# Mutating a nanobody against an AMP-dependent synthetase/ligase domain-containing protein

Target sequence: MAFVQSDLDALDAAMRGGVKSLRTADGKTIEYQSVSDYQRLRAMMLDDIAAASPARVSRSLVVGHDRG

Starting nanobody sequence: QVQLVESGGGSVQAGGSLRLSCAASGSTLSDYGIGWFRQAPGKEREGVAALPPKINLKYYANSVKGRFTVSLDNAKNTVYLQMNSLKPEDTALYYCAADRKESSEALEPDNYAYWGQGTQVTVSA

Co-folded model of the target and the binder:
């Protein structure tokens, strides 16, 4: 299952807490060893989130927007 | 093309440990994502642990986190699965699998092209 926003939130929380692992929404644990591996994992998560999340507008500026 | 041979399976009492090996030939494993999978009788094959290609990340199913450790020995072209604190629920046929594709779904068996024959792990209560 591709990464979702809650996975990114969990990764950032783990890094703030000095923990080298996170639990993903689909029930996996991912361990990283270095800051560079953390940064690469974070980039992978951002890519998945962007690919799965069509462009969004704020609720106060809602327009009819269909996304692929 | 890579060929994979698992070894290290056997019978052990609950609480015990085993180390599985997956020796590769024909290609260098560091170019591949490697996964360990298992299938118990009457169940679907499931991902247990994985190493994506060319990055030092380790993926674990929640059911094995803290008990199993996956690692790569580049010099021996071999991936290991160290299984500690084994439970009867860990009883299964264990496979290693390899693929060149980098994927966030490293524990999904459908993402792997190359498979070993499997090694049996049996954990008695």
């Amino acid at each position: 299952m591709a990464f979702v926003q809650s996975d990114l939130d969990a990764l950032d929380a783990a890094m703030r807490g000095g923990v080298k692992s996170l639990r993903t929404a689909d029930g996996k644990t991912i361990e990283y060893q270095s800051v560079s591996d953390y940064q690469r994992l974070r980039a992978m998560m951002l890519d998945d989130i962007a690919a799965a999340s069509p462009a969004r507008v704020s609720r106060s500026l809602v327009v009819g927007h269909d996304r692929g | 093309q890579v060929q994979l041979v698992e070894s290290g399976g056997g019978s052990v009492q609950a609480g015990g440990s085993l180390r599985l090996s997956c020796a590769a030939s024909g290609s260098t494993l560091s170019d591949y994502g490697i996964g360990w999978f298992r299938q118990a009788p009457g169940k679907e094959r499931e991902g247990v642990a994985a190493l994506p290609p060319k990055i030092n990340l380790k993926y674990y199913a929640n059911s094995v986190k803290g008990r199993f450790t996956v690692s790569l020995d580049n010099a021996k072209n071999t991936v290991y699965l160290q299984m500690n604190s084994l439970k009867p629920e860990d009883t299964a046929l264990y496979y290693c699998a390899a693929d060149r594709k980098e994927s966030s779904e490293a524990l999904e068996p459908d993402n792997y092209a190359y498979w070993g024959q499997g090694t049996q792990v049996t954990v008695s209560a």

The target comes from a Prosthecomicrobium hirschii AMP-dependent synthetase/ligase domain-containing protein and may be a single domain of it. The binder is a 125-residue nanobody, numbered sequentially along its chain. All structures and outcomes here come from prediction, not experiment.

The site spans the target's N-terminus, a stretch from Gly27 to Gln33 that is mostly strand, and a helical face bearing Asp37, Arg40, Leu41, Met44 and Asp48. The binder's CDR2 loop and adjoining framework lie along the strand and meet the helix, while CDR3 reaches the N-terminus, Lys28 and Asp48. Each mutant is compared with the working design, the best binder so far.

## Tyrosine 59 to tryptophan and leucine 107 to glycine

The binder's Tyr59, in CDR2, rests against target Phe3, Lys28 and Ile30, and its Leu107, in CDR3, also leans on Lys28. Binding with tryptophan and glycine at these positions is predicted to worsen sharply. No reliable complex emerges. Enlarging one side chain while removing the other may disrupt the packing around Lys28, but the two effects cannot be separated.

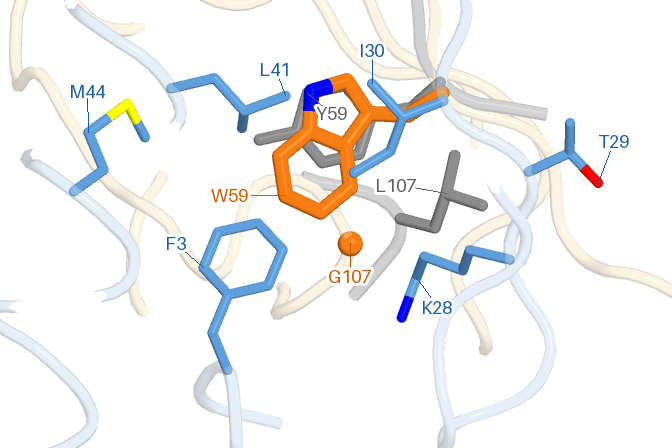
Tyrosine 59 to tryptophan and leucine 107 to glycine near Phe3, Lys28 and Ile30, with old side chains gray, new ones orange and target residues blue. Only one of the repeated predictions is pictured each time, with dashes for its possible hydrogen bonds; some don't hold up in repeat predictions, and the text doesn't count them.

## Tyrosine 59 to glutamine and glutamate 105 to tryptophan

Tyr59 is mutated again, now with CDR3's Glu105, which contacts target Met1 and hydrogen-bonds to its backbone. This variant is expected to lose much of its affinity. The model again cannot place the binder with confidence. Losing either an aromatic packing surface or a hydrogen-bonding carboxylate could be responsible.

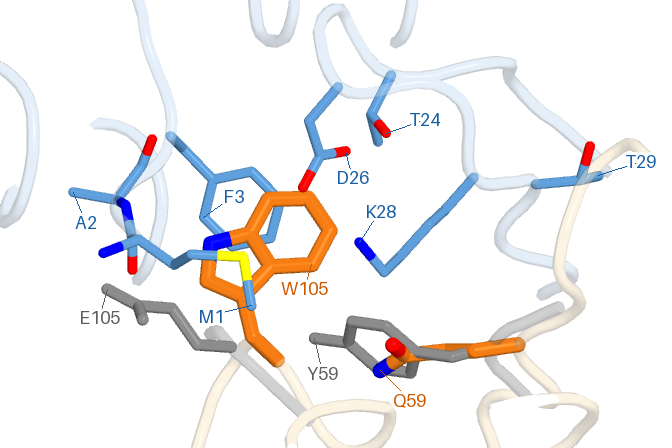
Tyrosine 59 to glutamine and glutamate 105 to tryptophan near target Met1, Phe3 and Lys28.

## Isoleucine 55 to asparagine and leucine 107 to phenylalanine

The binder's Ile55, in CDR2, lies against target Arg40, and Leu107 against Lys28. Introducing asparagine and phenylalanine greatly increases predicted affinity, and this mutant becomes the working design.

Both new residues keep the same partners. Binder Asn62 adds contacts with Gly27 and Lys28, binder Leu57 trades Ile30 for Asp37, and binder Lys54 loses its backbone hydrogen bond to Arg40. Asparagine may suit the charged helix surface, and a flat ring may better cover lysine's hydrocarbon stem, but neither mutation can be credited alone.

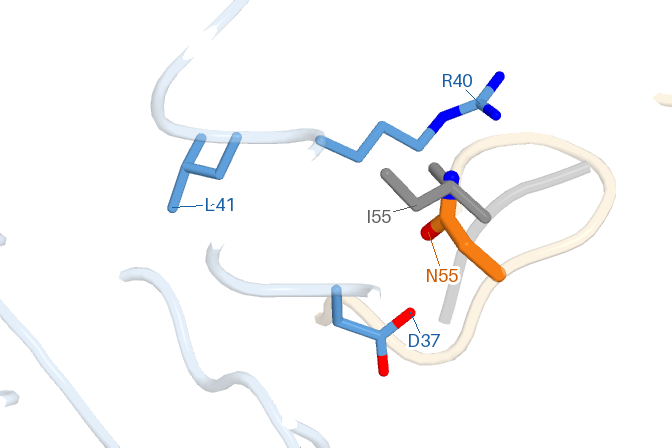
Isoleucine 55 to asparagine beside target Asp37, Arg40 and Leu41.

## Glutamate 102 to serine

In the working design, CDR3's Glu102 forms a salt bridge with target Arg40 and packs against Met44. As a result of the mutation to serine, computed affinity falls steeply. Ser102 only grazes Met44, and binder Glu105 loses contact with Ala2. The likely cost is the salt bridge, which a short, neutral side chain cannot make.

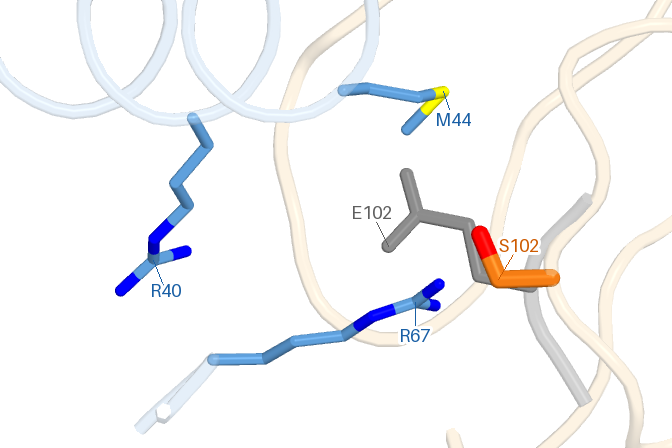
Glutamate 102 to serine near target Arg40 and Met44.

## Asparagine 55 to glutamate and leucine 57 to arginine

The binder's Asn55 touches target Arg40, while its Leu57 nestles against Tyr32, Asp37 and Leu41. Modelled binding with glutamate and arginine here is far weaker. Glu55 gains a salt bridge to Arg40 but sits near the like-charged Asp37. Arg57 keeps leucine's partners, bringing a charge into a partly hydrophobic patch. Either mismatch could outweigh the new bridge.

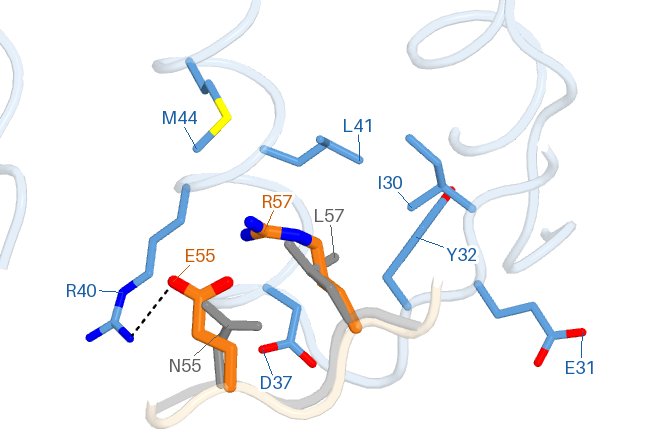
Asparagine 55 to glutamate and leucine 57 to arginine among target Tyr32, Asp37, Arg40 and Leu41.

## Asparagine 56 to glutamine and tyrosine 59 to tryptophan

The binder's Asn56 touches target Gln33 and makes a backbone hydrogen bond to Asp37. Its Tyr59 now rests on Lys28 and Ile30. The glutamine and tryptophan variant is predicted to lose affinity.

Gln56 preserves the old contacts, Trp59 additionally reaches Phe3 and Met44, and binder Ser104 also meets Met44. The contacts do not explain the loss: touching more of the target need not mean fitting it better.

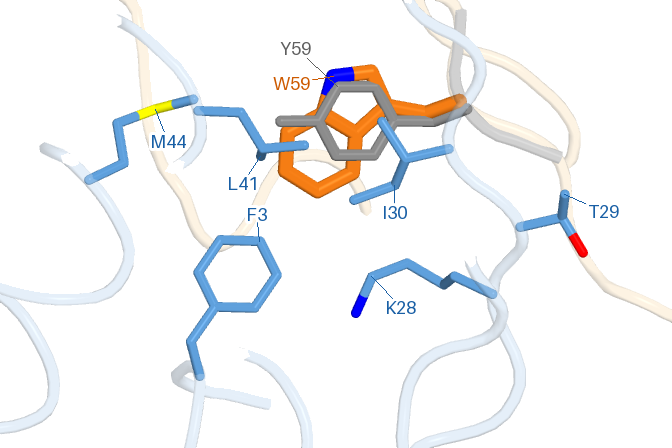
Tyrosine 59 to tryptophan among target Phe3, Lys28, Ile30 and Met44.

## Serine 104 to tyrosine and glutamate 105 to glutamine

In CDR3, Ser104 sits against target Phe3 and hydrogen-bonds to Asp48, while Glu105 contacts Met1 and Ala2. Introducing tyrosine and glutamine sharply lowers predicted affinity. No dependable binding arrangement is found. Tyrosine may be too bulky for serine's place, and glutamine removes a charge near the target's N-terminus. Either could matter.

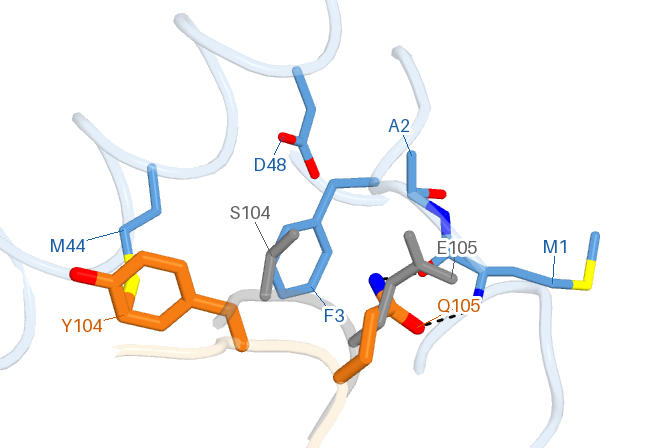
Serine 104 to tyrosine and glutamate 105 to glutamine near target Met1, Ala2, Phe3 and Asp48.

## Lysine 58 to arginine

The binder's Lys58, in CDR2, pairs with target Glu31 through a backbone-to-backbone hydrogen bond. With the mutation to arginine, computed affinity increases, and Arg58 joins the working design. The backbone bond persists, the charge stays positive and no new contact appears, so the gain has no evident structural cause.

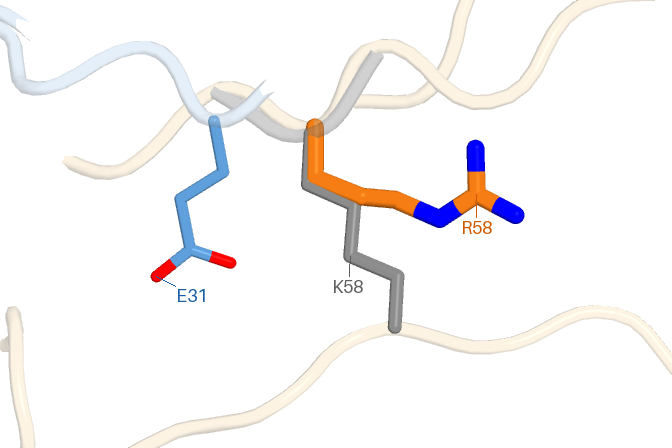
Lysine 58 to arginine beside target Glu31.

## Serine 104 to methionine

Ser104, which touches target Phe3 and hydrogen-bonds to Asp48, is now mutated alone. Binding with methionine is predicted to worsen greatly. Met104 packs against Phe3 and Met44 but gives up the Asp48 bond. Binder Lys65 also loses its salt bridge to Glu31, and binder Glu102 its contact with Met44. The longer side chain may push the binder out of position.

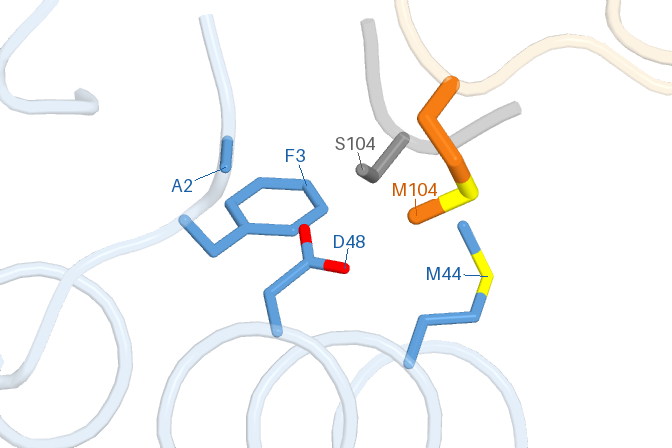
Serine 104 to methionine near target Phe3, Met44 and Asp48.

## Proline 53 to leucine

The binder's Pro53, in CDR2, only brushes target Arg40. The leucine variant is expected to bind far more weakly. Leu53 makes the same marginal contact, so the interface offers no explanation. Proline restricts backbone rotation and may be holding the loop in shape.

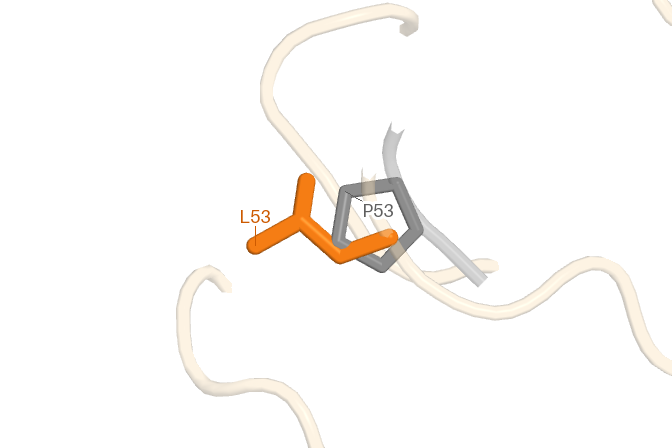
Proline 53 to leucine, with no target residue close enough to draw.

## Proline 52 to leucine

The neighboring Pro52 has no consistent contact with the target. Introducing leucine here raises predicted affinity, and Leu52 is carried into the working design.

Leu52 only just reaches target Met44. Binder Asn56 exchanges its Gln33 contact and backbone bond to Asp37 for packing and a new hydrogen bond with Asp37. Binder Asn55 eases away from Arg40, and binder Glu105 gains a hydrogen bond to the Ala2 backbone. The benefit may be largely indirect, through a resettling of the loops.

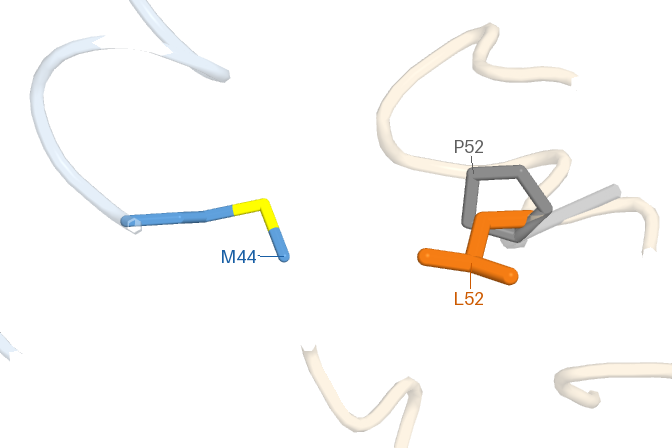
Proline 52 to leucine near target Met44.

## Glutamate 105 to phenylalanine

The binder's Glu105 now contacts target Met1 and Ala2 and hydrogen-bonds to both backbones. With phenylalanine in its place, computed affinity drops steeply. Phe105 still touches both residues but makes neither bond. This end of the target appears to favor a carboxylate, which accepts hydrogen bonds and could complement a positively charged amino terminus.

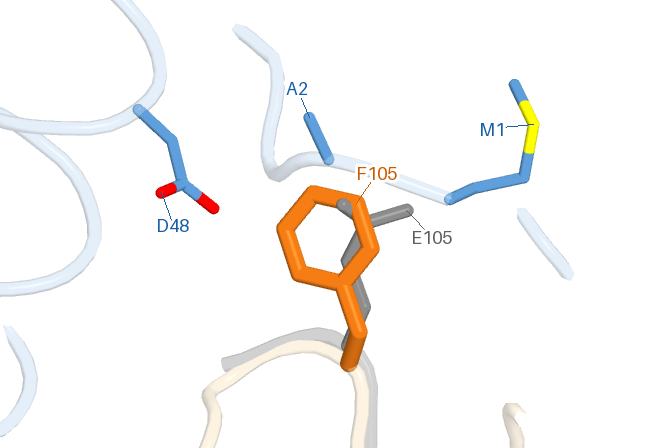
Glutamate 105 to phenylalanine beside target Met1 and Ala2.

## Leucine 52 to serine

The binder's Leu52 makes only glancing contact with target Met44. Predicted binding with serine is weaker. Ser52 has no lasting target contact. Binder Asn62 loses its Lys28 contact and its bond to the Thr29 backbone, and binder Glu105 its bond to Ala2. Leucine's hydrophobic bulk may support the interface in a way that neither serine nor proline does.

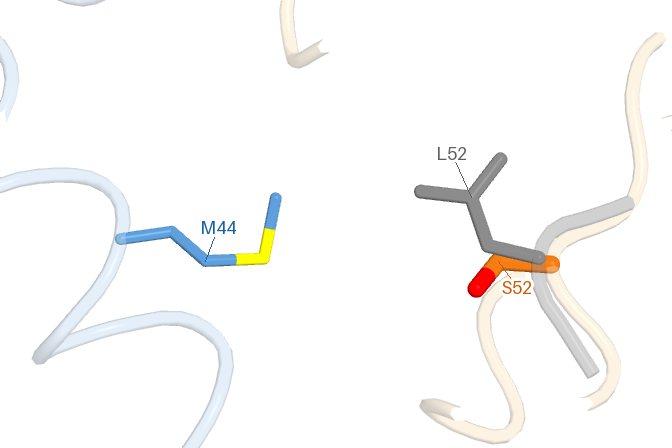
Leucine 52 to serine near target Met44.

## Arginine 58 to lysine

This mutation restores the original residue where the binder's backbone pairs with target Glu31. The lysine variant is predicted to keep roughly the affinity of the working design, which retains Arg58. The backbone bond is unchanged, so arginine's earlier advantage is uncertain and may depend on the surrounding sequence.

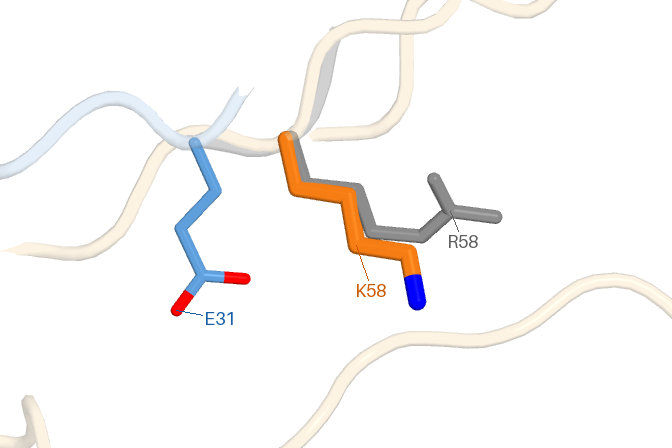
Arginine 58 to lysine beside target Glu31.

## Tyrosine 59 to histidine

The binder's Tyr59 touches target Phe3, Lys28 and Ile30 in the working design. Introducing histidine greatly reduces modelled affinity. His59 keeps Lys28 and Ile30 but no longer reaches Phe3. A smaller, more polar ring probably covers this patch less well. Size alone may not be the rule, since both tryptophan mutants also fare worse, though each carries a second mutation.

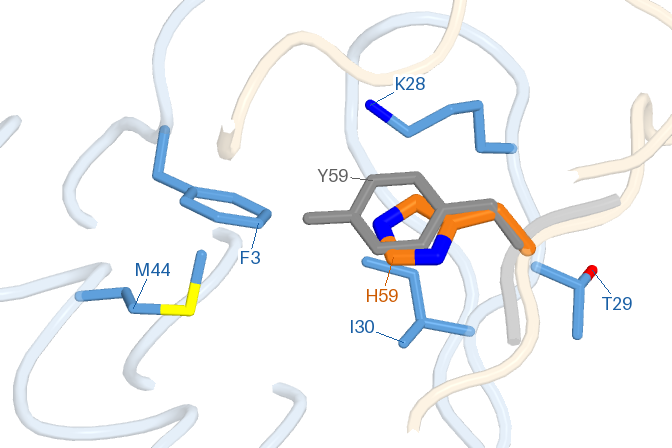
Tyrosine 59 to histidine near target Phe3, Lys28 and Ile30.

## Tyrosine 59 to asparagine and phenylalanine 107 to asparagine

Both binder rings rest on target Lys28, with Tyr59 also touching Phe3 and Ile30. As a result of the two mutations, predicted affinity falls sharply. Asn59 loses Phe3, Asn107 leaves Lys28 and merely skims Met1 and Asp26, and binder Glu105 loses its Ala2 hydrogen bond. Small amides probably cannot replace the rings' packing, though each mutation's share is unknown.

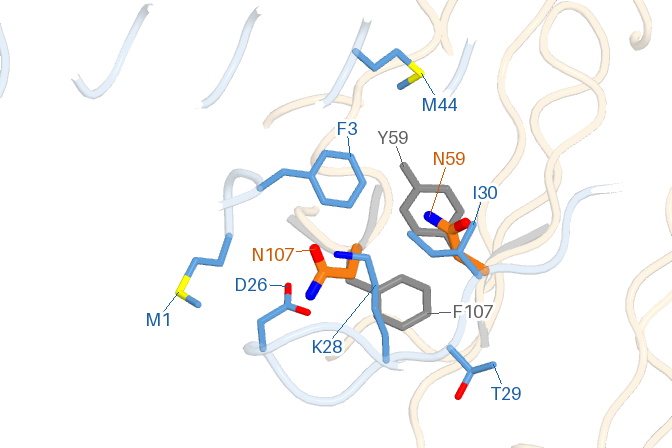
Tyrosine 59 to asparagine and phenylalanine 107 to asparagine near target Met1, Phe3, Asp26, Lys28 and Ile30.

## Serine 104 to arginine

The binder's Ser104 still lies against target Phe3 and hydrogen-bonds to Asp48. Binding with arginine is predicted to be much weaker.

Arg104 forms a salt bridge with Asp48 and packs against Phe3 and Met44, and binder Asn55 gains a backbone hydrogen bond to Arg40. However, binder Glu105 loses its hold on Ala2. As with methionine and perhaps tyrosine, the position seems to lack room for a large side chain, even one of complementary charge.

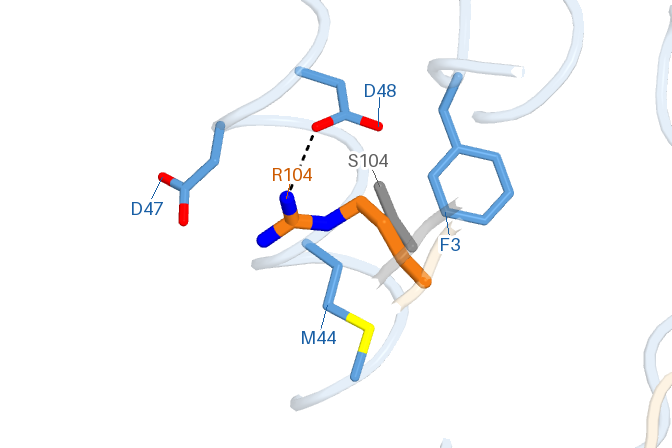
Serine 104 to arginine near target Phe3, Met44 and Asp48.

## Asparagine 55 to tryptophan and glutamate 105 to isoleucine

The binder's Asn55 now lightly touches target Asp37, Arg40 and Met44, while Glu105 bonds to the Met1 and Ala2 backbones. This variant is expected to lose much of its affinity. Trp55 packs against Arg40 and Met44, Ile105 retains only packing with Met1, and binder Asn62 loses its bond to the Thr29 backbone. The missing carboxylate could account for the drop, as with Phe105, but tryptophan may contribute.

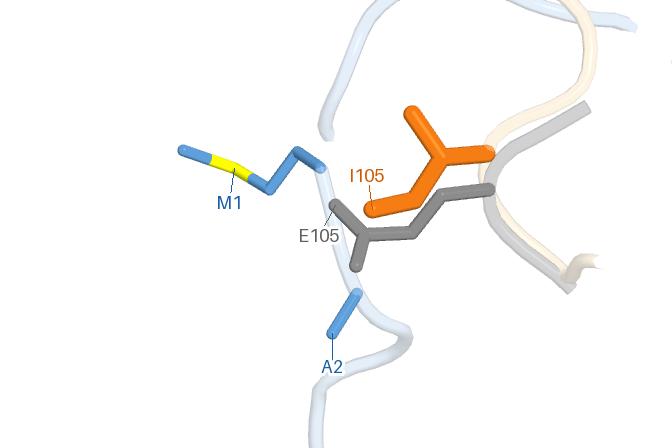
Glutamate 105 to isoleucine beside target Met1 and Ala2.

## The final design

The best design combines proline 52 to leucine, isoleucine 55 to asparagine, lysine 58 to arginine and leucine 107 to phenylalanine. It is predicted to bind far better than the starting nanobody, with a confidently modelled interface.

Final sequence: QVQLVESGGGSVQAGGSLRLSCAASGSTLSDYGIGWFRQAPGKEREGVAALLPKNNLRYYANSVKGRFTVSLDNAKNTVYLQMNSLKPEDTALYYCAADRKESSEAFEPDNYAYWGQGTQVTVSA

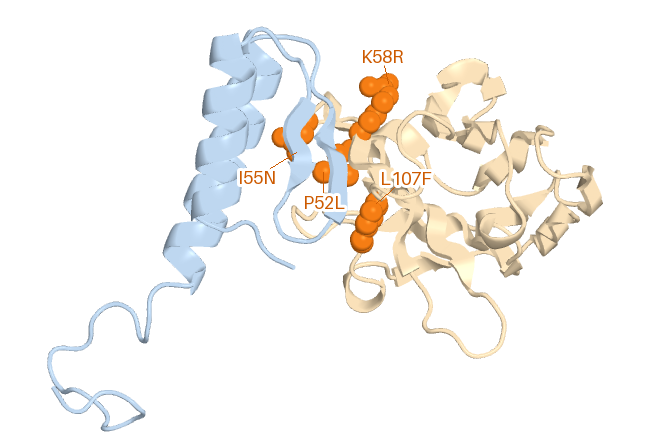
The final complex, with the target pale blue, the binder pale orange and side chains that differ from the start as orange spheres.

## What this target wants from a binder

The predictions favor a binder that pairs backbones with the target's strand region: binder Arg58 with Glu31, Tyr60 with Thr29 and Asn62 with Gly27. Binder Lys65 adds a salt bridge to Glu31, and either arginine or lysine serves at position 58.

For packing, they favor Tyr59 over target Phe3, Lys28 and Ile30, and Leu57 against Tyr32 and Leu41. Phe107 on Lys28 and Asn55 near the helix are supported only as a pair. The favored polar contacts are binder Glu105 to the Met1 and Ala2 backbones, a small Ser104 to Asp48, and Asn56 to Asp37. Glu102 also seems worth keeping, although its Arg40 salt bridge is not among the final design's main contacts. Leu52 and Pro53 are preferred despite scarcely touching the target.

The predictions argue against bulk at position 104, hydrophobic replacements for Glu105, smaller polar residues at 59, and added charges at 55 and 57 together. On this surface, a new salt bridge or extra packing does not by itself bring a predicted gain.